An arginine stands at the rim of a mostly hydrophobic patch on the target, a PilT domain protein from Clostridia. A minibinder of 63 residues covers this patch with its first helix, supported by its second. Structures and outcomes alike are computed rather than measured, with each change in binding reflecting how a structure prediction model rates the variant's interface.

Target sequence: MSLSGKIAVDANVILSAVIGGKAGRIFREATALEFVTVPAILDEVKKYLPVLAKKKGLSLGLMRSVLDLLPLTIASEETYADFLDQARVQVGNRDPDDVPLLALALSLACPVWSNDDDLKGLAEVKVYTTAELLAKRNTLIG

Starting binder: MSLSKEQRRELFSMADLFMSLQKRRKKRVKKSNSDVSEKVMKKLDKQFQNFVDDLLELLKKDQ

Backbone model:
Amino acid sequence: MSLSGKIAVDANVILSAVIGGKAGRIFREATALEFVTVPAILDEVKKYLPVLAKKKGLSLGLMRSVLDLLPLTIASEETYADFLDQARVQVGNRDPDDVPLLALALSLACPVWSNDDDLKGLAEVKVYTTAELLAKRNTLIG
Amino acid sequence: MSLSKEQRRELFSMADLFMSLQKRRKKRVKKSNSDVSEKVMKKLDKQFQNFVDDLLELLKKDQ
């Protein structure tokens, strides 16, 4: 299966990429994918970068440089606003901070890229982990 | 102070990702061939220099 089209990205995979984690391979190699996200996800990443830099003993400056170059398309609220209520129903009693990203995925009819297992139980959205995306790439020749 | 084996691997992976994405973005900007492209190219070159400077500073402390 060829990975193409749009994929909605969660904060945890962006953070993985900016610290040199395996998510970086997907951003580098899956050139047929358009990585989309919402402003709330980017804000979350920016808030956690200093904390993560301290935890990993890595340079905040290097992490910010990587973040700035990631091929992310930031969707406007208008793109997903009509799907916010549907997304809230899907989230139920889970973390309401997941609602905007899920609304984006519903609006674009695209999967979500996240390592959060809680999101994999959703009925209307396909969720891929980094490991799953890497495995799909590895099963294709070239 | 020295970097752990894991930190060195992480830095290498960060640098590999940065270099790959920077090259890709420069290629796309060059194809547009406009005055806006020239300003964006200068920004990308400065960003590259800042990244290299930060990386070299960190590696100097590792020695």
């Amino acid at each position: 299966m060829s990975l193409s089209g749009k994929i909605a990205v969660d904060a945890n995979v962006i953070l993985s990429a900016v610290i040199g984690g395996k998510a970086g391979r997907i951003f580098r190699e899956a050139t047929a994918l358009e990585f989309v996200t919402v402003p709330a996800i980017l804000d979350e990443v920016k808030k956690y970068l200093p904390v993560l830099a301290k935890k990993k003993g890595l340079s905040l400056g290097l992490m910010r440089s990587v973040l700035d170059l990631l091929p992310l398309t930031i969707a406007s609220e208008e793109t997903y606003a009509d799907f916010l209520d549907q997304a809230r129903v899907q989230v139920g009693n889970r973390d309401p901070d997941d609602v905007p990203l899920l609304a984006l995925a519903l609006s674009l009819a695209c999967p979500v890229w996240s390592n959060d297992d809680d999101l994999k139980g959703l009925a209307e959205v396909k969720v891929y982990t980094t490991a799953e995306l890497l495995a799909k790439r590895n099963t294709l020749i070239g | 102070m020295s970097l752990s084996k894991e930190q060195r691997r992480e830095l290498f992976s960060m640098a590999d990702l940065f270099m790959s994405l920077q090259k890709r973005r420069k290629k796309r900007v060059k194809k547009s061939n406009s005055d806006v492209s020239e300003k964006v190219m200068k920004k990308l070159d400065k960003q590259f220099q800042n990244f290299v400077d930060d990386l070299l500073e960190l590696l100097k402390k590792d020695q």

The starting binder is the first parent sequence, and all mutations are in the binder. What happens when L21Y+F51W puts a larger aromatic side chain on each helix? Predicted affinity is much lower. In the parent, binder Leu21 rests against target Leu69, Leu70 and Pro71, and binder Phe51 against target Leu62 and Ser65. The candidate cannot be placed reliably, so crowding by either ring is only a possible explanation.

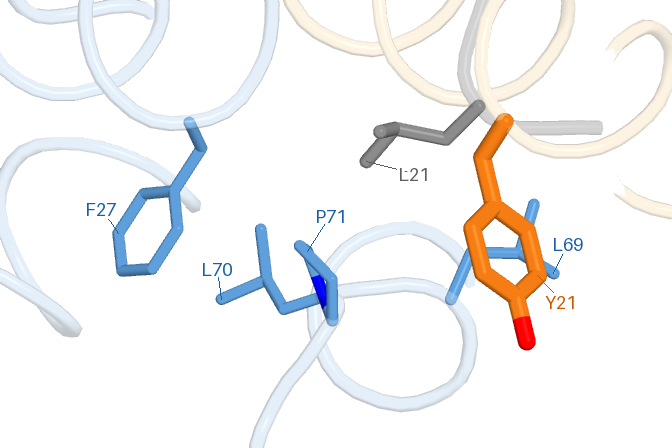
L21Y is overlaid on the parent pose, with the old side chain gray, the new one orange, and target Phe27, Leu69, Leu70 and Pro71 blue. Dashes in these pictures mark polar contacts in a single prediction; only those that persist from model to model count as bonds in the text.

How does M14L+F18Y+Q22L+F51Y fare? It has far lower predicted affinity. Binder Leu14 keeps target Leu62 and Val66 but trades the methionine's contacts with Ile19 and Met63 for Val18 and Gly20. The other mutated positions keep their partners, while binder Gln47 loses its hydrogen bond to target Asp68. A branched leucine may fit less well than flexible methionine, or the tyrosine hydroxyls may be costly to bury.

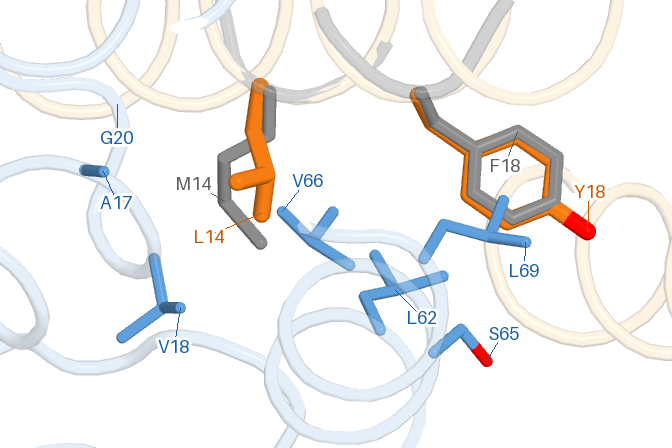
M14L and F18Y appear with target Val18, Gly20, Leu62, Ser65, Val66 and Leu69.

What does E10D+M14K+L17A+R24Q do along the first helix? Predicted affinity drops sharply, and no dependable pose emerges. In the parent, binder Met14 lies among hydrophobic side chains, and binder Leu17 meets target Ala17, Gly24, Arg28 and Val66. Lysine would bring charge into that patch, and alanine would leave a gap. Shortening binder Glu10 and Arg24 could also disrupt their polar contacts.

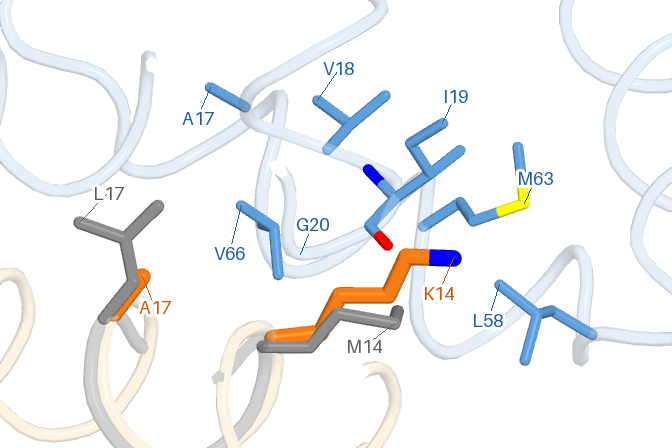
M14K and L17A are overlaid on the parent pose near target Ala17, Ile19, Met63 and Val66.

Does Q22Y+Q47A make a difference? Predicted affinity is about the same, and the parent sequence stays. Both binder glutamines lie against target Leu69, and Gln47 hydrogen-bonds to target Asp68. Their replacements only graze the surface, while binder Arg25 gains a bond to the backbone of target Leu70. The glutamines look dispensable, though that new bond may offset a loss.

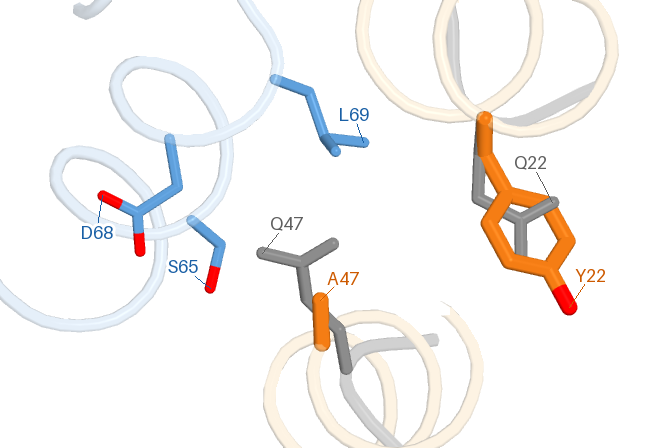
Q47A and Q22Y are shown beside target Ser65, Asp68 and Leu69.

What comes of E10Q+L11Y, early in the first helix? Predicted affinity is higher, and this candidate becomes the parent sequence. Binder residue 10 gives up a salt bridge with target Lys56, but as glutamine it touches target Ile19 and hydrogen-bonds to its backbone. Where binder Leu11 reaches only target Leu58, tyrosine extends to Ser59 and Leu62 and bonds to the Ser59 backbone. Broader packing and backbone hydrogen bonds plausibly help, although neither mutation is tested alone.

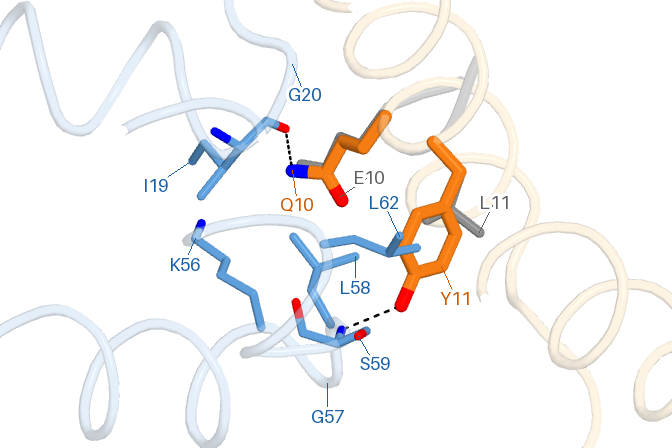
E10Q and L11Y appear with target Ile19, Lys56, Leu58, Ser59 and Leu62.

Where does Y11Q+Q47F take this parent? Its predicted affinity is much lower, with no trustworthy placement on the target. Glutamine lacks the ring that binder Tyr11 spreads over target Leu58 and Leu62, and phenylalanine cannot supply the hydrogen bond to target Asp68. Since an earlier candidate tolerates losing that bond, the missing tyrosine or the added bulk at position 47 seems the likelier cause.

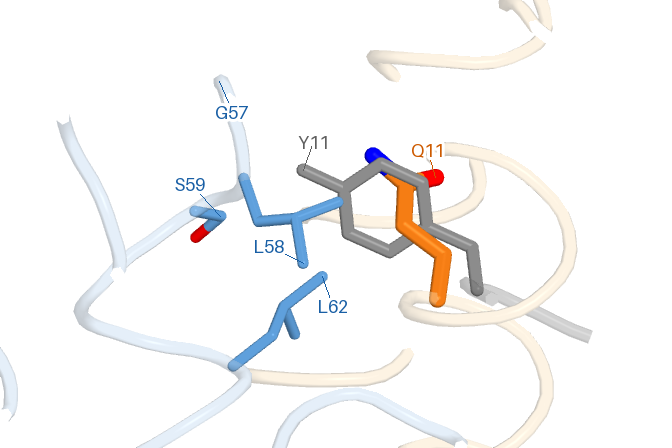
Y11Q is overlaid on the parent pose beside target Gly57, Leu58, Ser59 and Leu62.

And what of S20T+L21N+D53A+D54E? The result is higher predicted affinity, so all four mutations pass into the parent sequence. On the second helix, binder Glu54 keeps the aspartate's contact with target Leu62 and adds a hydrogen bond to Ser59, probably through its longer reach. Binder Thr20 stays against target Arg28, the rim arginine, and binder Ala53 has no lasting contact. Binder Asn21 keeps target Leu69 but releases Leu70 and Pro71, and binder Leu17 picks up Leu70. The new bond is an appealing explanation, but the credit belongs to the group.

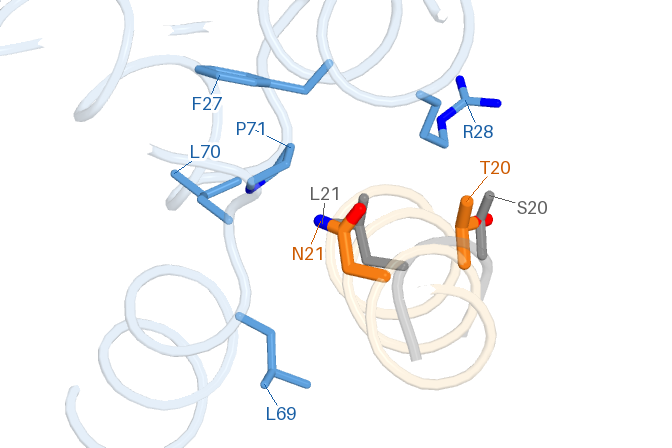
L21N and S20T are shown with target Phe27, Arg28, Leu69, Leu70 and Pro71.

How does the binder respond to Q7I+M14D+N21F+R24V? Predicted affinity falls steeply. The pose changes, and none of the new residues holds a steady contact. Isoleucine and valine side chains cannot reproduce the hydrogen bonds from binder Gln7 and Arg24 to the target backbone, and aspartate at position 14 is probably a poor match for target Ile19, Leu62, Met63 and Val66.

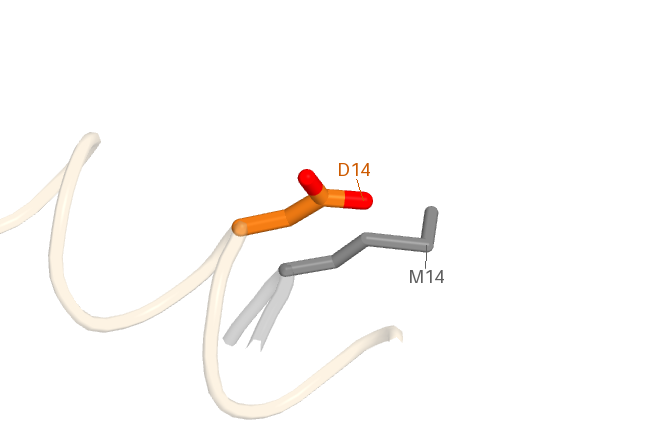
M14D is shown with the parent binder overlaid on the candidate's pose and no target residue near enough to draw.

What follows from Q10E+F51M? The candidate is far lower in predicted affinity, and its pose is uncertain. Glutamate cannot donate the hydrogen bond that binder Gln10 offers the backbone of target Ile19, while methionine removes a flat ring from target Leu62, Ser65 and Val66. The starting binder docks with Glu10, so the lost ring may matter, but the two effects are not separated.

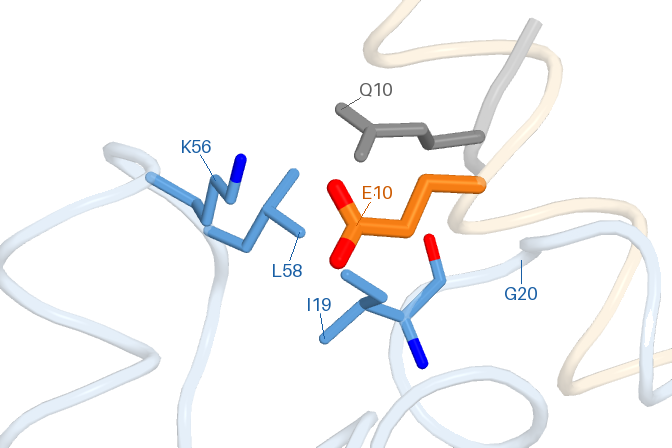
Q10E is overlaid on the parent pose near target Ile19, Gly20, Lys56 and Leu58.

Which way does Q7E+N21K+Q22V+E54G move the prediction? It goes to much lower predicted affinity, without a reliable pose. Binder Gln7 bonds to the backbone of target Lys56 and Gly57, a role that glutamate may fill poorly. Glycine removes the side chain that reaches target Ser59 and may loosen the second helix, while the other two mutations alter the neighbours of target Leu69.

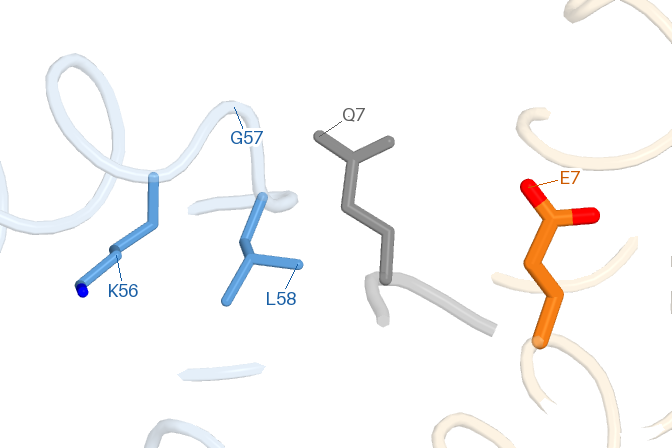
Q7E is overlaid on the parent pose beside target Lys56, Gly57 and Leu58.

What is the effect of Y11F+L17A? Predicted affinity is again far lower, and the binder's position is unresolved. Phenylalanine keeps the ring of binder Tyr11 but lacks the hydroxyl that presumably bonds to target Ser59. Alanine is probably too short to fill the space among target Ala17, Arg28, Val66 and Leu70. Either loss could be responsible.

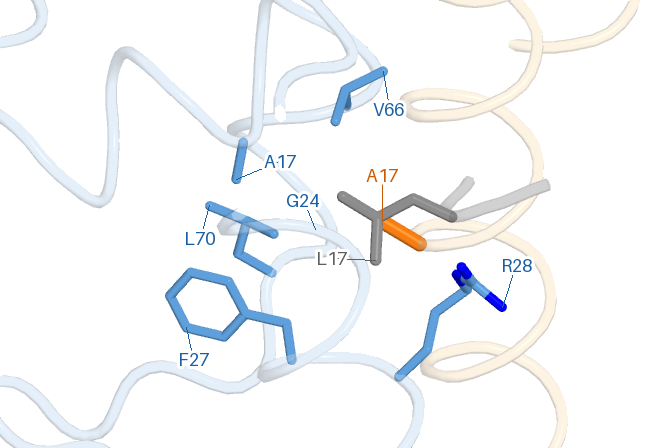
L17A is overlaid on the parent pose among target Ala17, Arg28, Val66 and Leu70.

How does S13A+R24K+Q47N+L55W compare with the parent? A large drop in predicted affinity results, leaving no secure pose to inspect. Binder Arg24 bonds to the backbone of target Phe27 and Arg28, which lysine's single amino group may span less well. Asparagine may fall short of target Asp68, and alanine and tryptophan add bulk beside target Gly20 and Leu62, respectively.

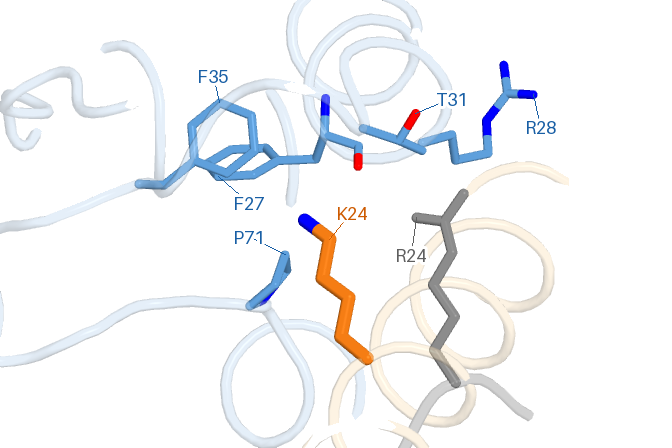
R24K is overlaid on the parent pose with target Phe27, Arg28, Thr31, Phe35 and Pro71.

What does K30A+L55H bring? Predicted affinity is lower. Binder position 30 has no steady partner before or after, and binder His55 touches target Leu62 just as leucine does. The more polar histidine may suit that hydrophobic neighbour less well, though the contacts alone do not explain the decline.

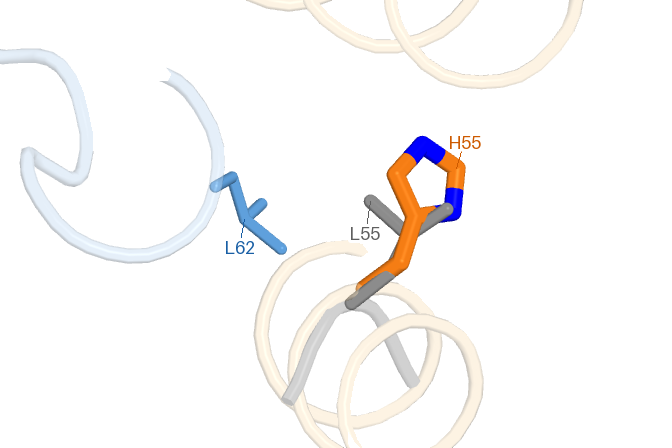
L55H is shown against target Leu62.

Does F12D+L58I shift the balance? Predicted affinity is essentially unchanged, and the parent sequence is kept. Binder position 12 makes no lasting contact as either residue, which may be why it accepts a charge. At binder position 58, leucine only brushes target Ser59 and Leu62, whereas isoleucine settles against Leu62 with no evident net benefit.

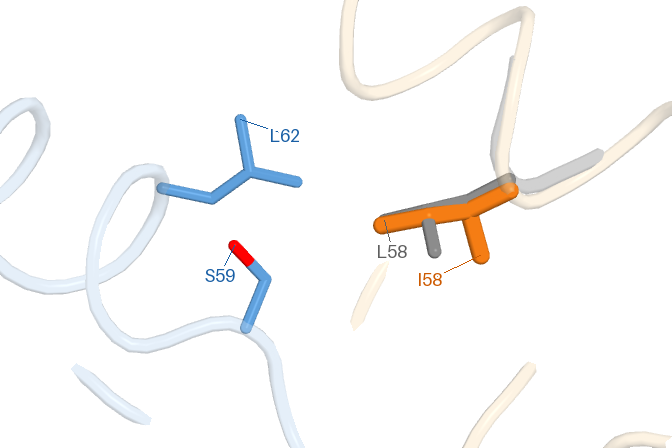
Binder L58I appears beside target Ser59 and Leu62.

What if that isoleucine comes in the pair S13G+L58I? Predicted affinity holds roughly level, and neither mutation is carried forward. Binder Gly13 has less contact with target Gly20 than serine does, and here isoleucine only skims the target. Binder Gln10 also loses its bond to the backbone of target Ile19, suggesting that this bond is not essential.

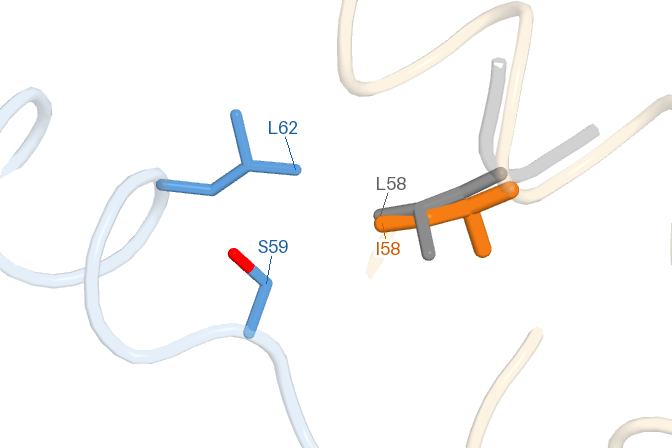
Binder L58I is drawn with target Ser59 and Leu62.

How does Q7E+E54M turn out? Much lower predicted affinity follows, and the candidate has no convincing pose. Both mutations affect hydrogen bonds to the target loop from Lys56 to Ser59. Glutamate lacks the amide donor of binder Gln7, and methionine lacks the carboxylate of binder Glu54, so the binder may lose its hold on this loop from both helices.

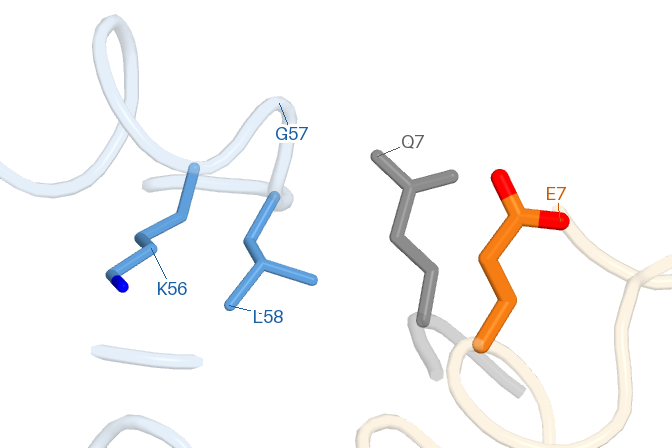
Q7E is superimposed on the parent pose near target Lys56, Gly57 and Leu58.

What happens with Q10N+L17I+Q47L+E54M? Predicted affinity ends up far lower. The shorter binder Asn10 keeps target Leu58 but loses Ile19, and binder Ile17 gives up target Ala17 and Leu70 while gaining Gly24. Binder Leu47 loses the bond to target Asp68, and binder Met54 lies on target Gly61 and Leu62 without bonding to Ser59. Several modest losses may add up.

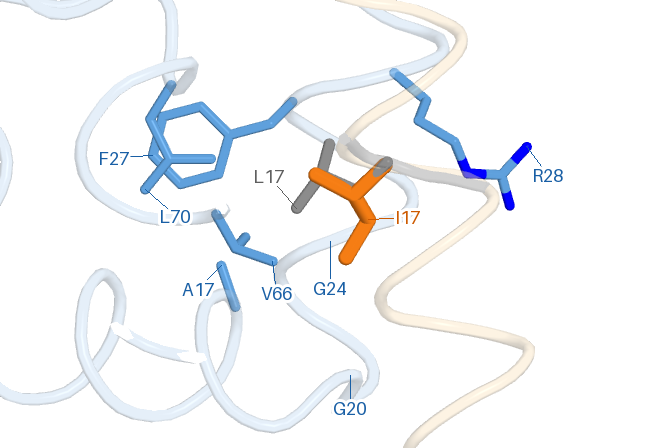
L17I is shown among target Ala17, Gly24, Arg28, Val66 and Leu70.

What does replacing two charged residues, K31A+E38A, do? Predicted affinity stays about where it is, and the parent sequence stands. These binder positions, one on each helix, have no steady contact with the target before or after, which probably explains their tolerance.

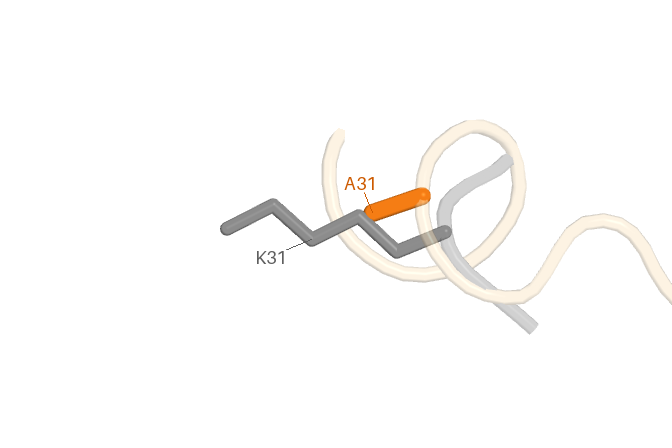
K31A is shown with no target residue close enough to draw.

The best design overall carries E10Q+L11Y+S20T+L21N+D53A+D54E. Its predicted affinity is much higher than the starting binder's, and its interface is modelled with confidence.

Final binder: MSLSKEQRRQYFSMADLFMTNQKRRKKRVKKSNSDVSEKVMKKLDKQFQNFVAELLELLKKDQ

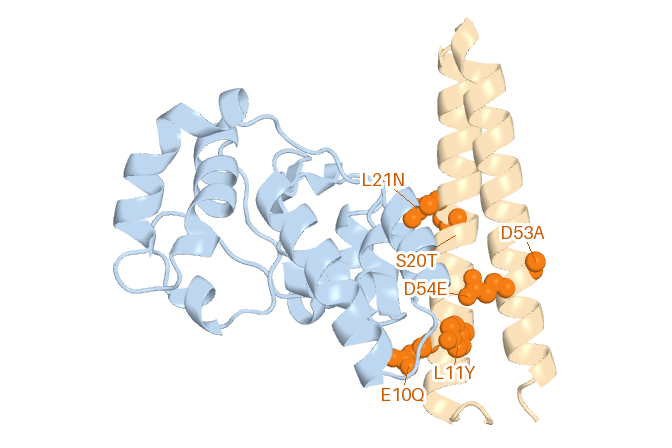
The final complex shows the target in pale blue and the binder in pale orange, with side chains that differ from the start as orange spheres.

For this target, the predictions favor a hydrophobic centre of closely fitted side chains. Binder Met14 lies among target Ile19, Leu62, Met63 and Val66, binder Leu17 sits between target Ala17 and Leu70, and binder Phe18, Phe51 and Leu55 cover the target helix from Leu62 to Leu69. Around that centre they favor hydrogen bonds: an amide at binder position 7, tyrosine at 11 and glutamate at 54 for the target loop from Lys56 to Ser59, glutamine at 10 beside target Ile19, and arginine at 24 for the backbone of target Phe27 and Arg28.

Because the mutations come in groups, each preference is an inference. Binder positions 12, 31, 38 and 53 appear free to vary, and position 21 accepts a small polar residue. The predictions argue against charge at 14, a shortened side chain at 17, large residues at 21, replacing Phe51 or Leu55, and removing the hydrogen-bonding groups at 7, 11, 24 and 54.